# Side-chain swaps in a minibinder against an N-acetyltransferase

The target is UDP-4-amino-4,6-dideoxy-N-acetyl-beta-L-altrosamine N-acetyltransferase from Betaproteobacteria.

Target sequence: MKAGLTSVEFAPLTEQGPDVIERIRTLRNEPEVRKYMYSDHVISPEEHANWIGSLPTNKRMRVWAVMYHGAVEGLVSLSAIDQKQKSAEWAFYLSPEMQGKGVGGVVEFKLLDLAFGELGLEKLNCEVLATNPKVIEMHQKFGFALEGVRRANVIKDGQRIDVALLGILPHEWQDKRPRFARLYAAE

Starting binder sequence: EDEFDFDFDDELSDETIDALLDGFQLKQDKDGNYLVIDPDGKTYKFATEQEAANFEVKNIRKLIAAAAQ

Modelled complex:
């Protein structure tokens, strides 16, 4: 069964208890998640606690736990929030167990609505390692345009990897939104 | 920091998905019932909008899955 809009919720990470916070660290450290990050570094409990502690005062970053049917299954974030330019970067990751459930698409739908609606942003950007073409394709289905490639921008396992740069404007989301609103209307 | 989902499970083109969606209609009759009309012109009646949406989406997703094979 595929995920619908009501099965996925964003819970502000700064409001969560230690069990949710630790679950997020372990999800981030999953080999299948780390594979597509800039760094293959395994995040320690101390590093994670320091990052969590920095969030309440960070005006340029907002982070949510992704809840699927009430369980913590991932993270979604806005970073580089710029109130003058009305722009931000976004990223997310999900538990490998969410594969094939369509949760990633619902996350992207809700994040775009949050960014362009509630938060009033006018540009949303993201960066994807070129080794993850399915996520690039997913973003393009939601209306992101490929804006460029930073060639050989990242080193992982001694290999230099390209980074795709994608961006979306509010009208581009509004053009795609009806399709996904319809597909995600099921409960 | 760059964090992202590693898979997306819909492989069809936008044009194909839109054509499948356009094959279905969701309407409301004068009695307040919700009607789904499928690509063959068959009409299914539901008491609530949520039931109608669930039926429509379930059938669209079956067509998406069949087309992706």
């Amino acid at each position: 069964m595929k995920a619908g809009l009501t099965s996925v919720e964003f819970a502000p990470l700064t409001e969560q208890g230690p069990d949710v916070i630790e679950r997020i660290r372990t999800l981030r450290n999953e080999p299948e998640v780390r594979k597509y990050m800039y760094s293959d570094h395994v995040i320690s409990p101390e590093e994670h606690a320091n990052w969590i502690g920095s969030l309440p005062t960070n005006k340029r970053m907002r982070v949510w736990a992704v809840m699927y049917h009430g369980a913590v299954e991932g993270l979604v974030s806005l970073s580089a929030i710029d109130q003058k330019q009305k722009s931000a970067e976004w990223a997310f990751y999900l538990s490998p167990e969410m594969q094939g459930k369509g949760v990633g698409g619902v996350v992207e739908f809700k994040l775009l609505d949050l960014a362009f609606g509630e938060l009033g942003l006018e540009k949303l950007n993201c960066e994807v390692l070129a080794t993850n073409p399915k996520v690039i394709e997913m973003h393009q289905k939601f209306g992101f345009a490929l804006e460029g490639v930073r060639r050989a921008n990242v080193i992982k396992d001694g290999q230099r990897i390209d980074v795709a740069l994608l961006g979306i404007l509010p009208h581009e989301w509004q053009d795609k939104r009806p399709r996904f609103a319809r597909l995600y209307a099921a409960e | 920091e760059d964090e992202f989902d590693f898979d997306f499970d819909d492989e069809l083109s936008d044009e194909t998905i839109d054509a499948l969606l356009d094959g279905f209609q969701l309407k409301q009759d004068k009695d307040g019932n919700y009607l789904v009309i499928d690509p063959d012109g068959k009409t299914y009646k539901f008491a609530t909008e949520q039931e109608a949406a669930n039926f429509e989406v379930k059938n669209i997703r079956k067509l998406i899955a069949a087309a992706a094979q």

All structures and outcomes described here are predicted by computation, not measured.

## Variant 1

The binder receives p.Asp9Leu and p.Phe24Trp. Asp9, in helix 1, has no lasting target contact, while loop residue Phe24 makes a backbone hydrogen bond to target Arg182.

The variant ranks better than the start and becomes the running best. The pose shifts, with Leu9 lying against target Phe180 and Leu183 and making a backbone hydrogen bond to target Lys141. Trp24 keeps its predecessor's bond. Covering a nonpolar patch with leucine plausibly helps, though neither swap is tested alone.

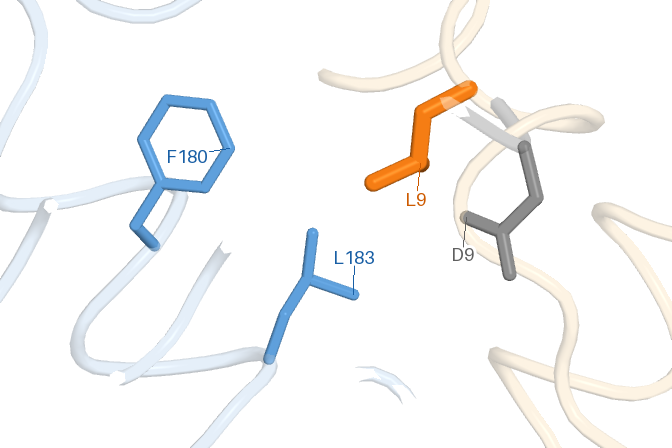
The p.Asp9Leu swap beside target Phe180 and Leu183, with the old side chain gray, the new one orange and target residues blue. Only one of the repeated predictions is pictured each time, with dashes for its possible hydrogen bonds; the text follows the consensus of the predictions, so the two can differ.

## Variant 2

In binder helix 3, p.Glu56Trp replaces a glutamate that forms a salt bridge with target Arg182.

The swap is predicted to be strongly deleterious. No reliable pose emerges, probably because a bulky, neutral indole cannot supply the charge that pairs with arginine.

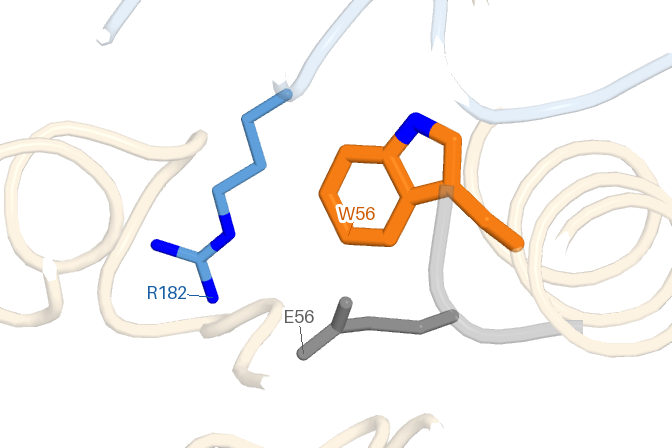
The p.Glu56Trp swap overlaid on the earlier pose, with target Arg182.

## Variant 3

The swap p.Ile60Tyr alters a helix 3 residue that only grazes target Arg182 and Leu183.

This variant ranks far worse than the running best, and its placement is uncertain. Such light contacts do not explain the loss, although tyrosine may crowd the interface or disturb the binder's own packing.

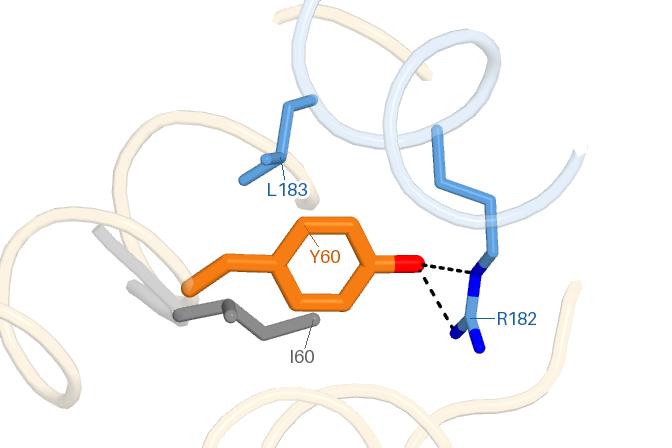
The p.Ile60Tyr swap near target Arg182 and Leu183.

## Variant 4

This variant combines p.Glu3Gln, p.Asp14Glu and p.Arg61Lys. Binder Glu3, in a loop, has no regular partner. Asp14, in helix 2, forms salt bridges with target Lys141, Lys176 and Arg179, and Arg61, in helix 3, hydrogen-bonds to the backbone of target Leu183.

The combination is inferior by the score. Glu14 still touches target Lys141 but loses that bridge, Lys61 loses the hydrogen bond, and Gln3 merely skims the target. Binder Phe4 and Asp5 gain packing, evidently without compensating. Side-chain shape may matter at positions 14 and 61 even when charge is conserved.

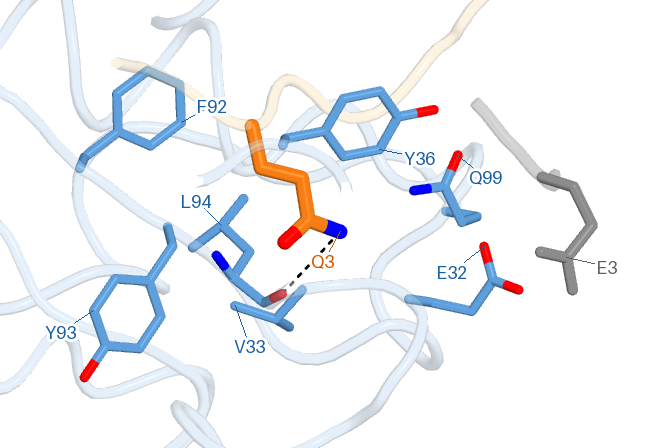
The p.Glu3Gln swap with target residues including Glu32, Tyr36, Phe92 and Gln99.

## Variant 5

The swaps p.Glu3Trp and p.Phe4Gln change binder loop residues that have no persistent target contact.

Together they are predicted to be neutral and are not kept. Trp3 meets target Gln99, Gln4 meets target Val135, and binder Arg61 gains a hydrogen bond to the backbone of target Ala3. Contacts from a presumably mobile chain end may contribute little.

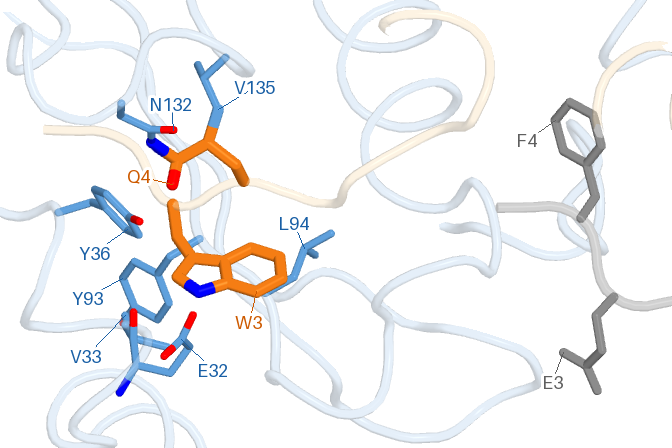
The p.Glu3Trp and p.Phe4Gln swaps with target residues including Tyr36, Tyr93 and Val135.

## Variant 6

In binder helix 2, p.Asp18Ser replaces an aspartate that forms a salt bridge with target Arg179.

The result ranks far worse, and no dependable pose is found. Serine is short and uncharged, so the loss suggests that this arginine needs an acidic partner here, even with binder Asp14 nearby.

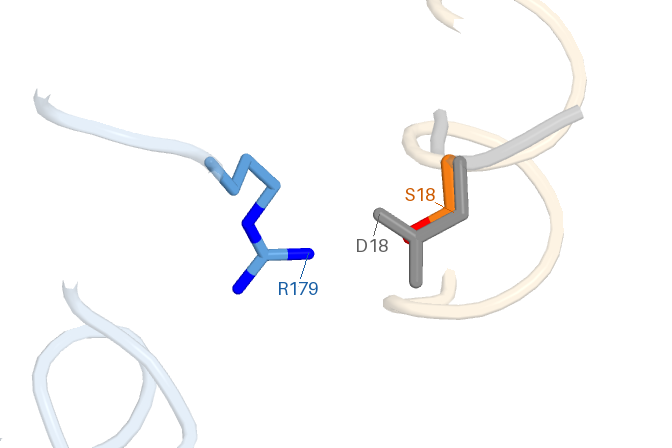
The p.Asp18Ser swap beside target Arg179.

## Variant 7

Here p.Asp2Glu accompanies p.Arg61Tyr. Binder Asp2, in the opening loop, lacks a stable contact, while Arg61 hydrogen-bonds to the backbone of target Leu183.

The pair is superior by the score and joins the running best. Tyr61 rests against target Lys2 and Leu183, Glu2 brushes target Tyr36, and binder Val57 loses its packing against target Leu183. The ring's broad surface offers a plausible explanation, but its effect is not isolated.

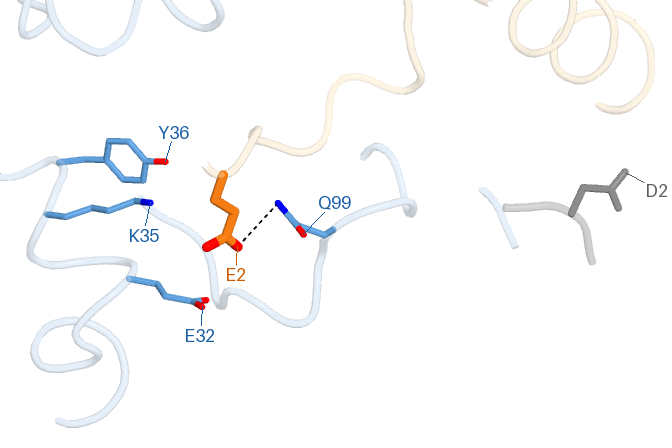
The p.Asp2Glu swap with target Glu32, Lys35, Tyr36 and Gln99.

## Variant 8

Binder helix 1 takes p.Phe6Met and p.Asp7Tyr. In the running best, Phe6 lies against target Val135 and Met138, and Asp7 forms a salt bridge with target Lys2.

The variant ranks worse. Met6 contacts target Phe142 and Phe180 instead, while binder Phe4 reaches target Met138. Tyr7 hydrogen-bonds to target Lys2 and touches target Gly100. Losing either the aromatic ring at position 6 or the charge at position 7 could be responsible.

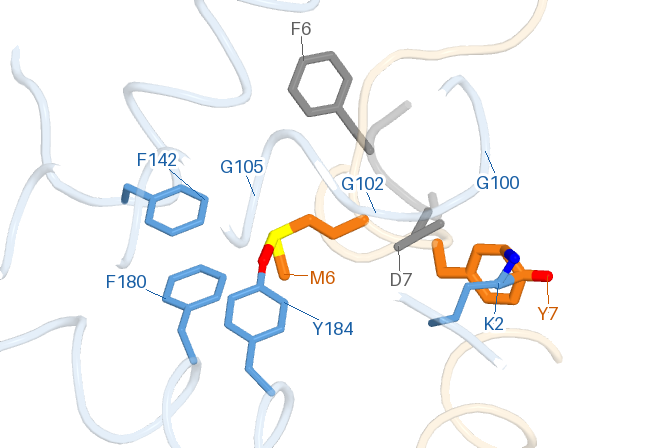
The p.Phe6Met and p.Asp7Tyr swaps with target residues including Lys2, Gly100, Phe142 and Phe180.

## Variant 9

The swaps are p.Asp10Leu and p.Leu21Phe. Asp10, in binder helix 1, pairs with the charge of target Lys134. Leu21, in helix 2, nestles among target Arg179, Arg182 and Leu183, with a backbone hydrogen bond to Arg182.

The predicted effect is strongly deleterious. In a shifted pose, Leu10 touches target Met138, while Phe21 loses target Arg179 but retains the other contacts. The rigid ring may fit poorly where leucine sat, though this variant alone cannot assign blame.

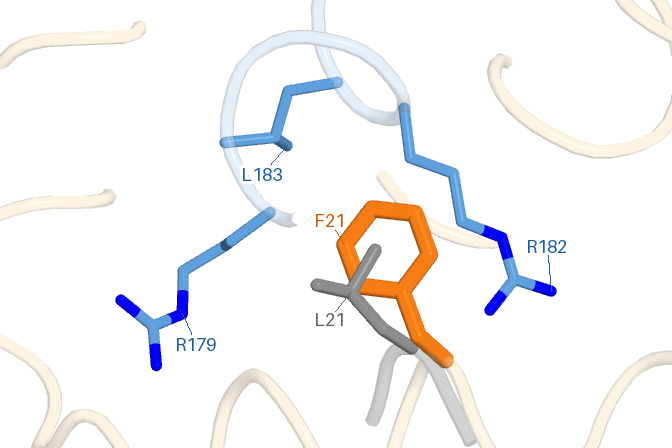
The p.Leu21Phe swap among target Arg179, Arg182 and Leu183.

## Variant 10

In the binder's opening loop, p.Asp5Ser changes a residue that contacts target Gln99 and Gly100 and hydrogen-bonds to the target backbone at Gly100 and Lys101.

The variant ranks about level with the running best and is not retained. Ser5 only grazes target Gly100 and Gly102, and binder Asp10 loses its bridge to target Lys134. These polar contacts appear to be worth little overall, perhaps because water competes for them.

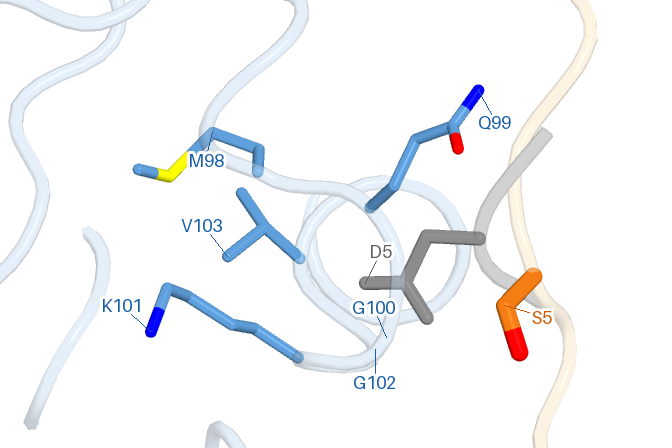
The p.Asp5Ser swap beside the target stretch from Met98 to Val103.

## Variant 11

Now p.Asp10Leu is made alone, removing the binder's acidic partner for target Lys134.

The swap is predicted to be beneficial and is carried forward. The pose shifts, Leu10 settles against target Glu137 and Met138, and binder Leu9 regains a backbone hydrogen bond to target Lys141. Nonpolar packing seems to suit this spot better than the salt bridge. The result also implicates Phe21 in variant 9, at least alongside Leu10.

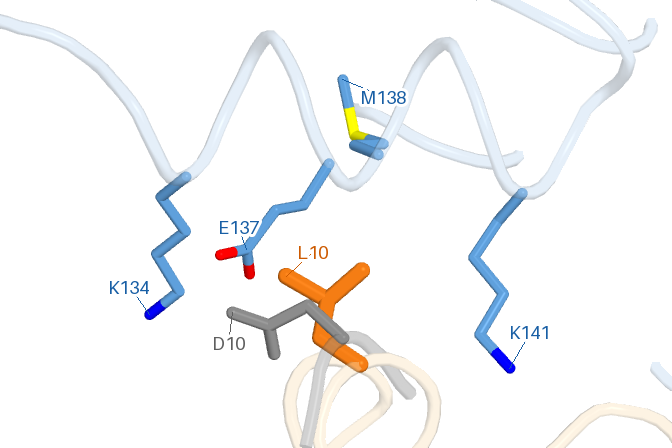
The p.Asp10Leu swap with target Lys134, Glu137, Met138 and Lys141.

## Variant 12

This variant carries p.Phe4Leu, p.Leu10Phe and p.Ile60Thr. Binder Phe4 lightly touches target Lys2, Leu10 sits against target Glu137 and Met138, and Ile60 grazes target Arg182 and Leu183.

By the score it is far inferior. Leu4 remains peripheral, Phe10 contacts target Met138, Lys141 and Phe142, and Thr60 has no lasting contact. Binder Leu9 and Trp24 lose their backbone hydrogen bonds, although binder Asp22 gains a salt bridge with target Arg182. The larger residue at 10 or the smaller, polar one at 60 may unsettle the backbone's fit.

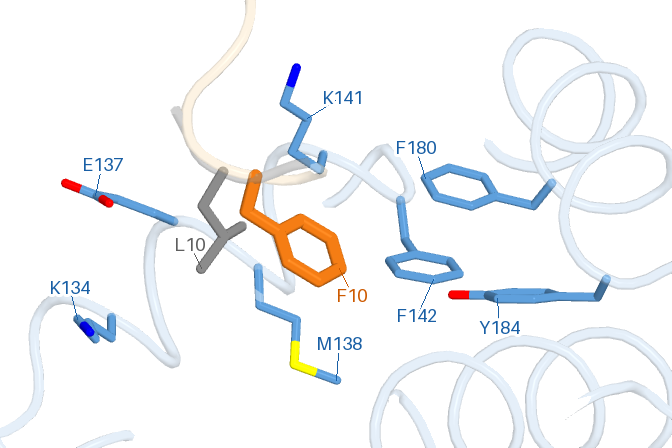
The p.Leu10Phe swap with target residues including Met138, Lys141 and Phe142.

## Variant 13

The binder takes p.Asp7Thr and p.Gln50Phe. Asp7 now forms a salt bridge with target Lys134. Gln50, in helix 3, hydrogen-bonds to the backbone of target Ala185 and leans on target Glu187.

The pair ranks worse. Neither new residue holds a target contact, probably because threonine lacks the charge and phenylalanine the hydrogen-bonding amide. Their shares of the loss cannot be separated.

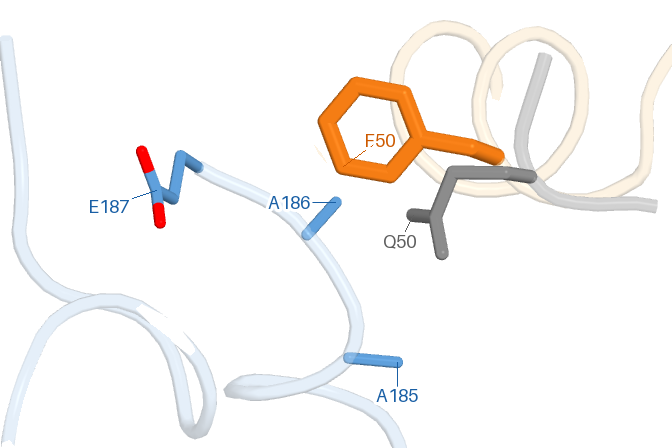
The p.Gln50Phe swap beside target Ala185, Ala186 and Glu187.

## Variant 14

On its own, p.Asp7Tyr replaces the binder aspartate that lies against target Lys134 and pairs with its charge.

This swap is predicted to be strongly deleterious, leaving the pose unresolved. A need for negative charge would fit variants 8 and 13 too, since both remove a bridge between Asp7 and a target lysine. Tyrosine's bulk may add to the cost here.

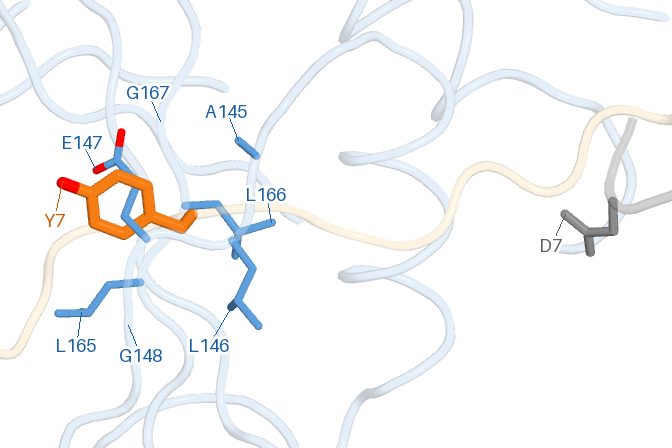
The p.Asp7Tyr swap overlaid on the earlier pose, with target Ala145 to Gly148 and Leu165 to Gly167.

## Variant 15

The swaps p.Leu9Asp, p.Leu12Trp and p.Val57Ala come together. Binder Leu9 and loop residue Leu12 make backbone hydrogen bonds to target Lys141. Leu9 also contacts target Leu183, and Val57, in helix 3, contacts target Ala186.

The variant ranks far worse and cannot be placed reliably. Charge beside a nonpolar patch, extra bulk in the loop and reduced packing from alanine could each contribute.

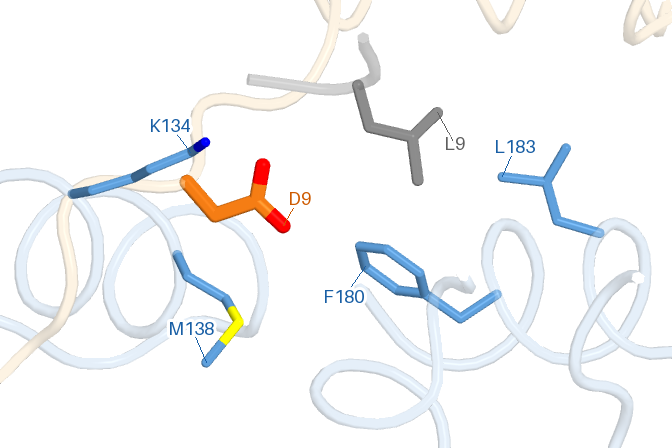
The p.Leu9Asp swap overlaid on the earlier pose, with target Lys134, Met138, Phe180 and Leu183.

## Variant 16

Binder helix 3 receives p.Gln50Glu and p.Glu56Phe. Gln50 bonds to the backbone of target Ala185 and touches target Glu187, while Glu56 pairs with target Arg182.

The result is far inferior by the score, with no trustworthy pose. As in variant 2, an aromatic residue at 56 removes the arginine's charged partner, which may suffice as an explanation. Glu50 could also repel target Glu187.

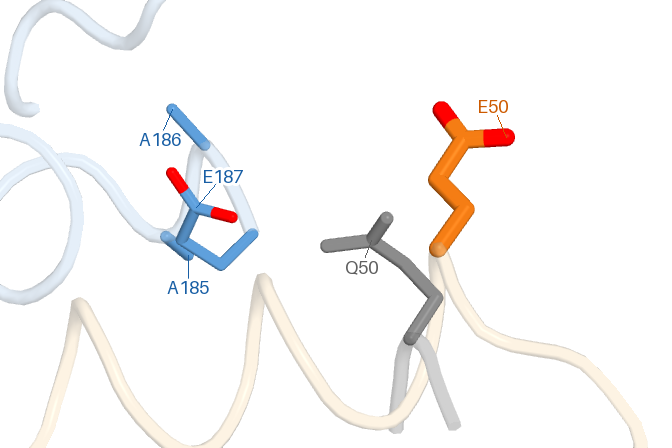
The p.Gln50Glu swap near target Ala185, Ala186 and Glu187.

## Variant 17

This variant joins p.Ser13Trp, p.Asp14Gln and p.Ile17Glu. Binder loop residue Ser13 brushes target Lys141. In helix 2, Asp14 bridges to target Lys141, Lys176 and Arg179, and Ile17 rests on that arginine.

The set is predicted to be strongly deleterious, and its pose is uncertain. Removing the charge that faces this basic cluster is a likely cause, but the added tryptophan or lost isoleucine may matter too.

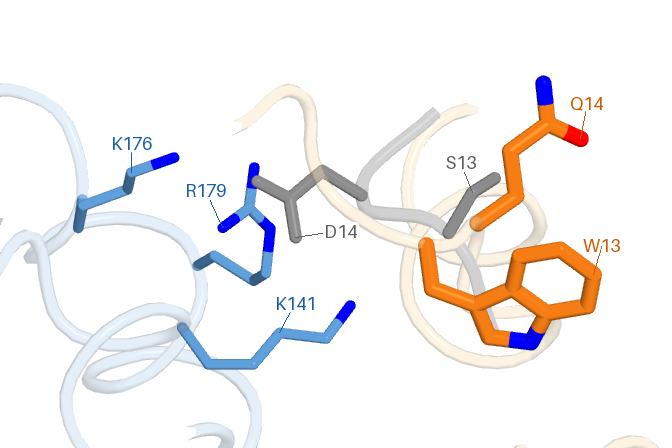
The p.Asp14Gln and p.Ser13Trp swaps overlaid on the earlier pose, with target Lys141, Lys176 and Arg179.

## Variant 18

The swaps are p.Asp5Glu, p.Ala53Val and p.Tyr61Leu. Binder Asp5 now only skims target Gly100, and Ala53, in helix 3, grazes target Ala185 and Ala186. Tyr61 contacts target Lys2 and Leu183, hydrogen-bonding to the latter's backbone.

The variant ranks better and becomes the running best. Val53 fits against target Ala185, Leu61 keeps only target Lys2, and Glu5 stays marginal. Binder Val57 regains target Leu183, while binder Asn54 loses its packing against target Ala186. A closer nonpolar fit along helix 3 may explain the gain, though no single swap can be credited.

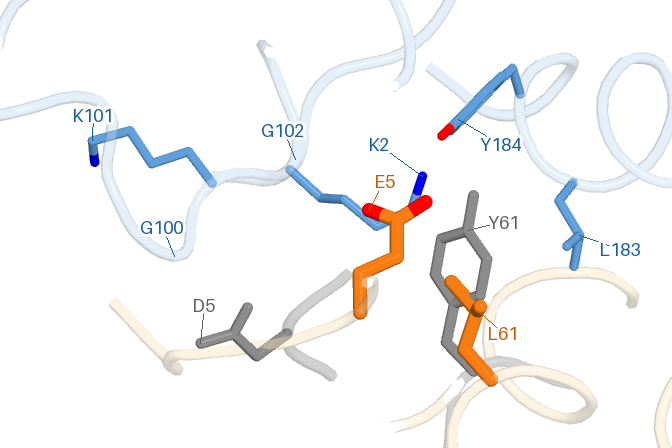
The p.Tyr61Leu and p.Asp5Glu swaps with target residues including Lys2, Gly100, Gly102 and Leu183.

## What the predictions favor

Variant 18 is the best design overall and ranks far better than the start. It has a confidently predicted interface and carries p.Asp2Glu, p.Asp5Glu, p.Asp9Leu, p.Asp10Leu, p.Phe24Trp, p.Ala53Val and p.Arg61Leu.

Final binder sequence: EEEFEFDFLLELSDETIDALLDGWQLKQDKDGNYLVIDPDGKTYKFATEQEAVNFEVKNILKLIAAAAQ

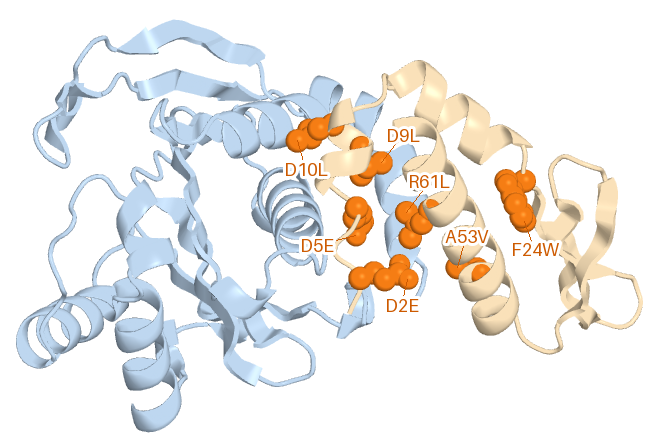
The final complex, with the target pale blue, the binder pale orange and side chains that differ from the start as orange spheres.

The predictions favor acidic binder residues facing the target's basic side chains: Asp18 at Arg179, Glu56 at Arg182, Asp7 at Lys134, and Asp14 among Lys141, Lys176 and Arg179. Single swaps support the first three, whereas the case for Asp14 rests on combined swaps.

They also favor nonpolar packing around target Met138, Phe180 and Leu183, supplied by binder Phe6 and leucines at 9, 10 and 21. Binder valines at 53 and 57 and the amides of Gln50 and Asn54 suit the target's C-terminal stretch. Backbone hydrogen bonds join binder positions 9 and 12 to target Lys141, and 21 and 24 to target Arg182.

The changes to avoid are removing those binder acids, putting aromatic rings at 21 or 60, and probably enlarging Leu10. Extra contacts from the binder's opening loop are expected to bring little.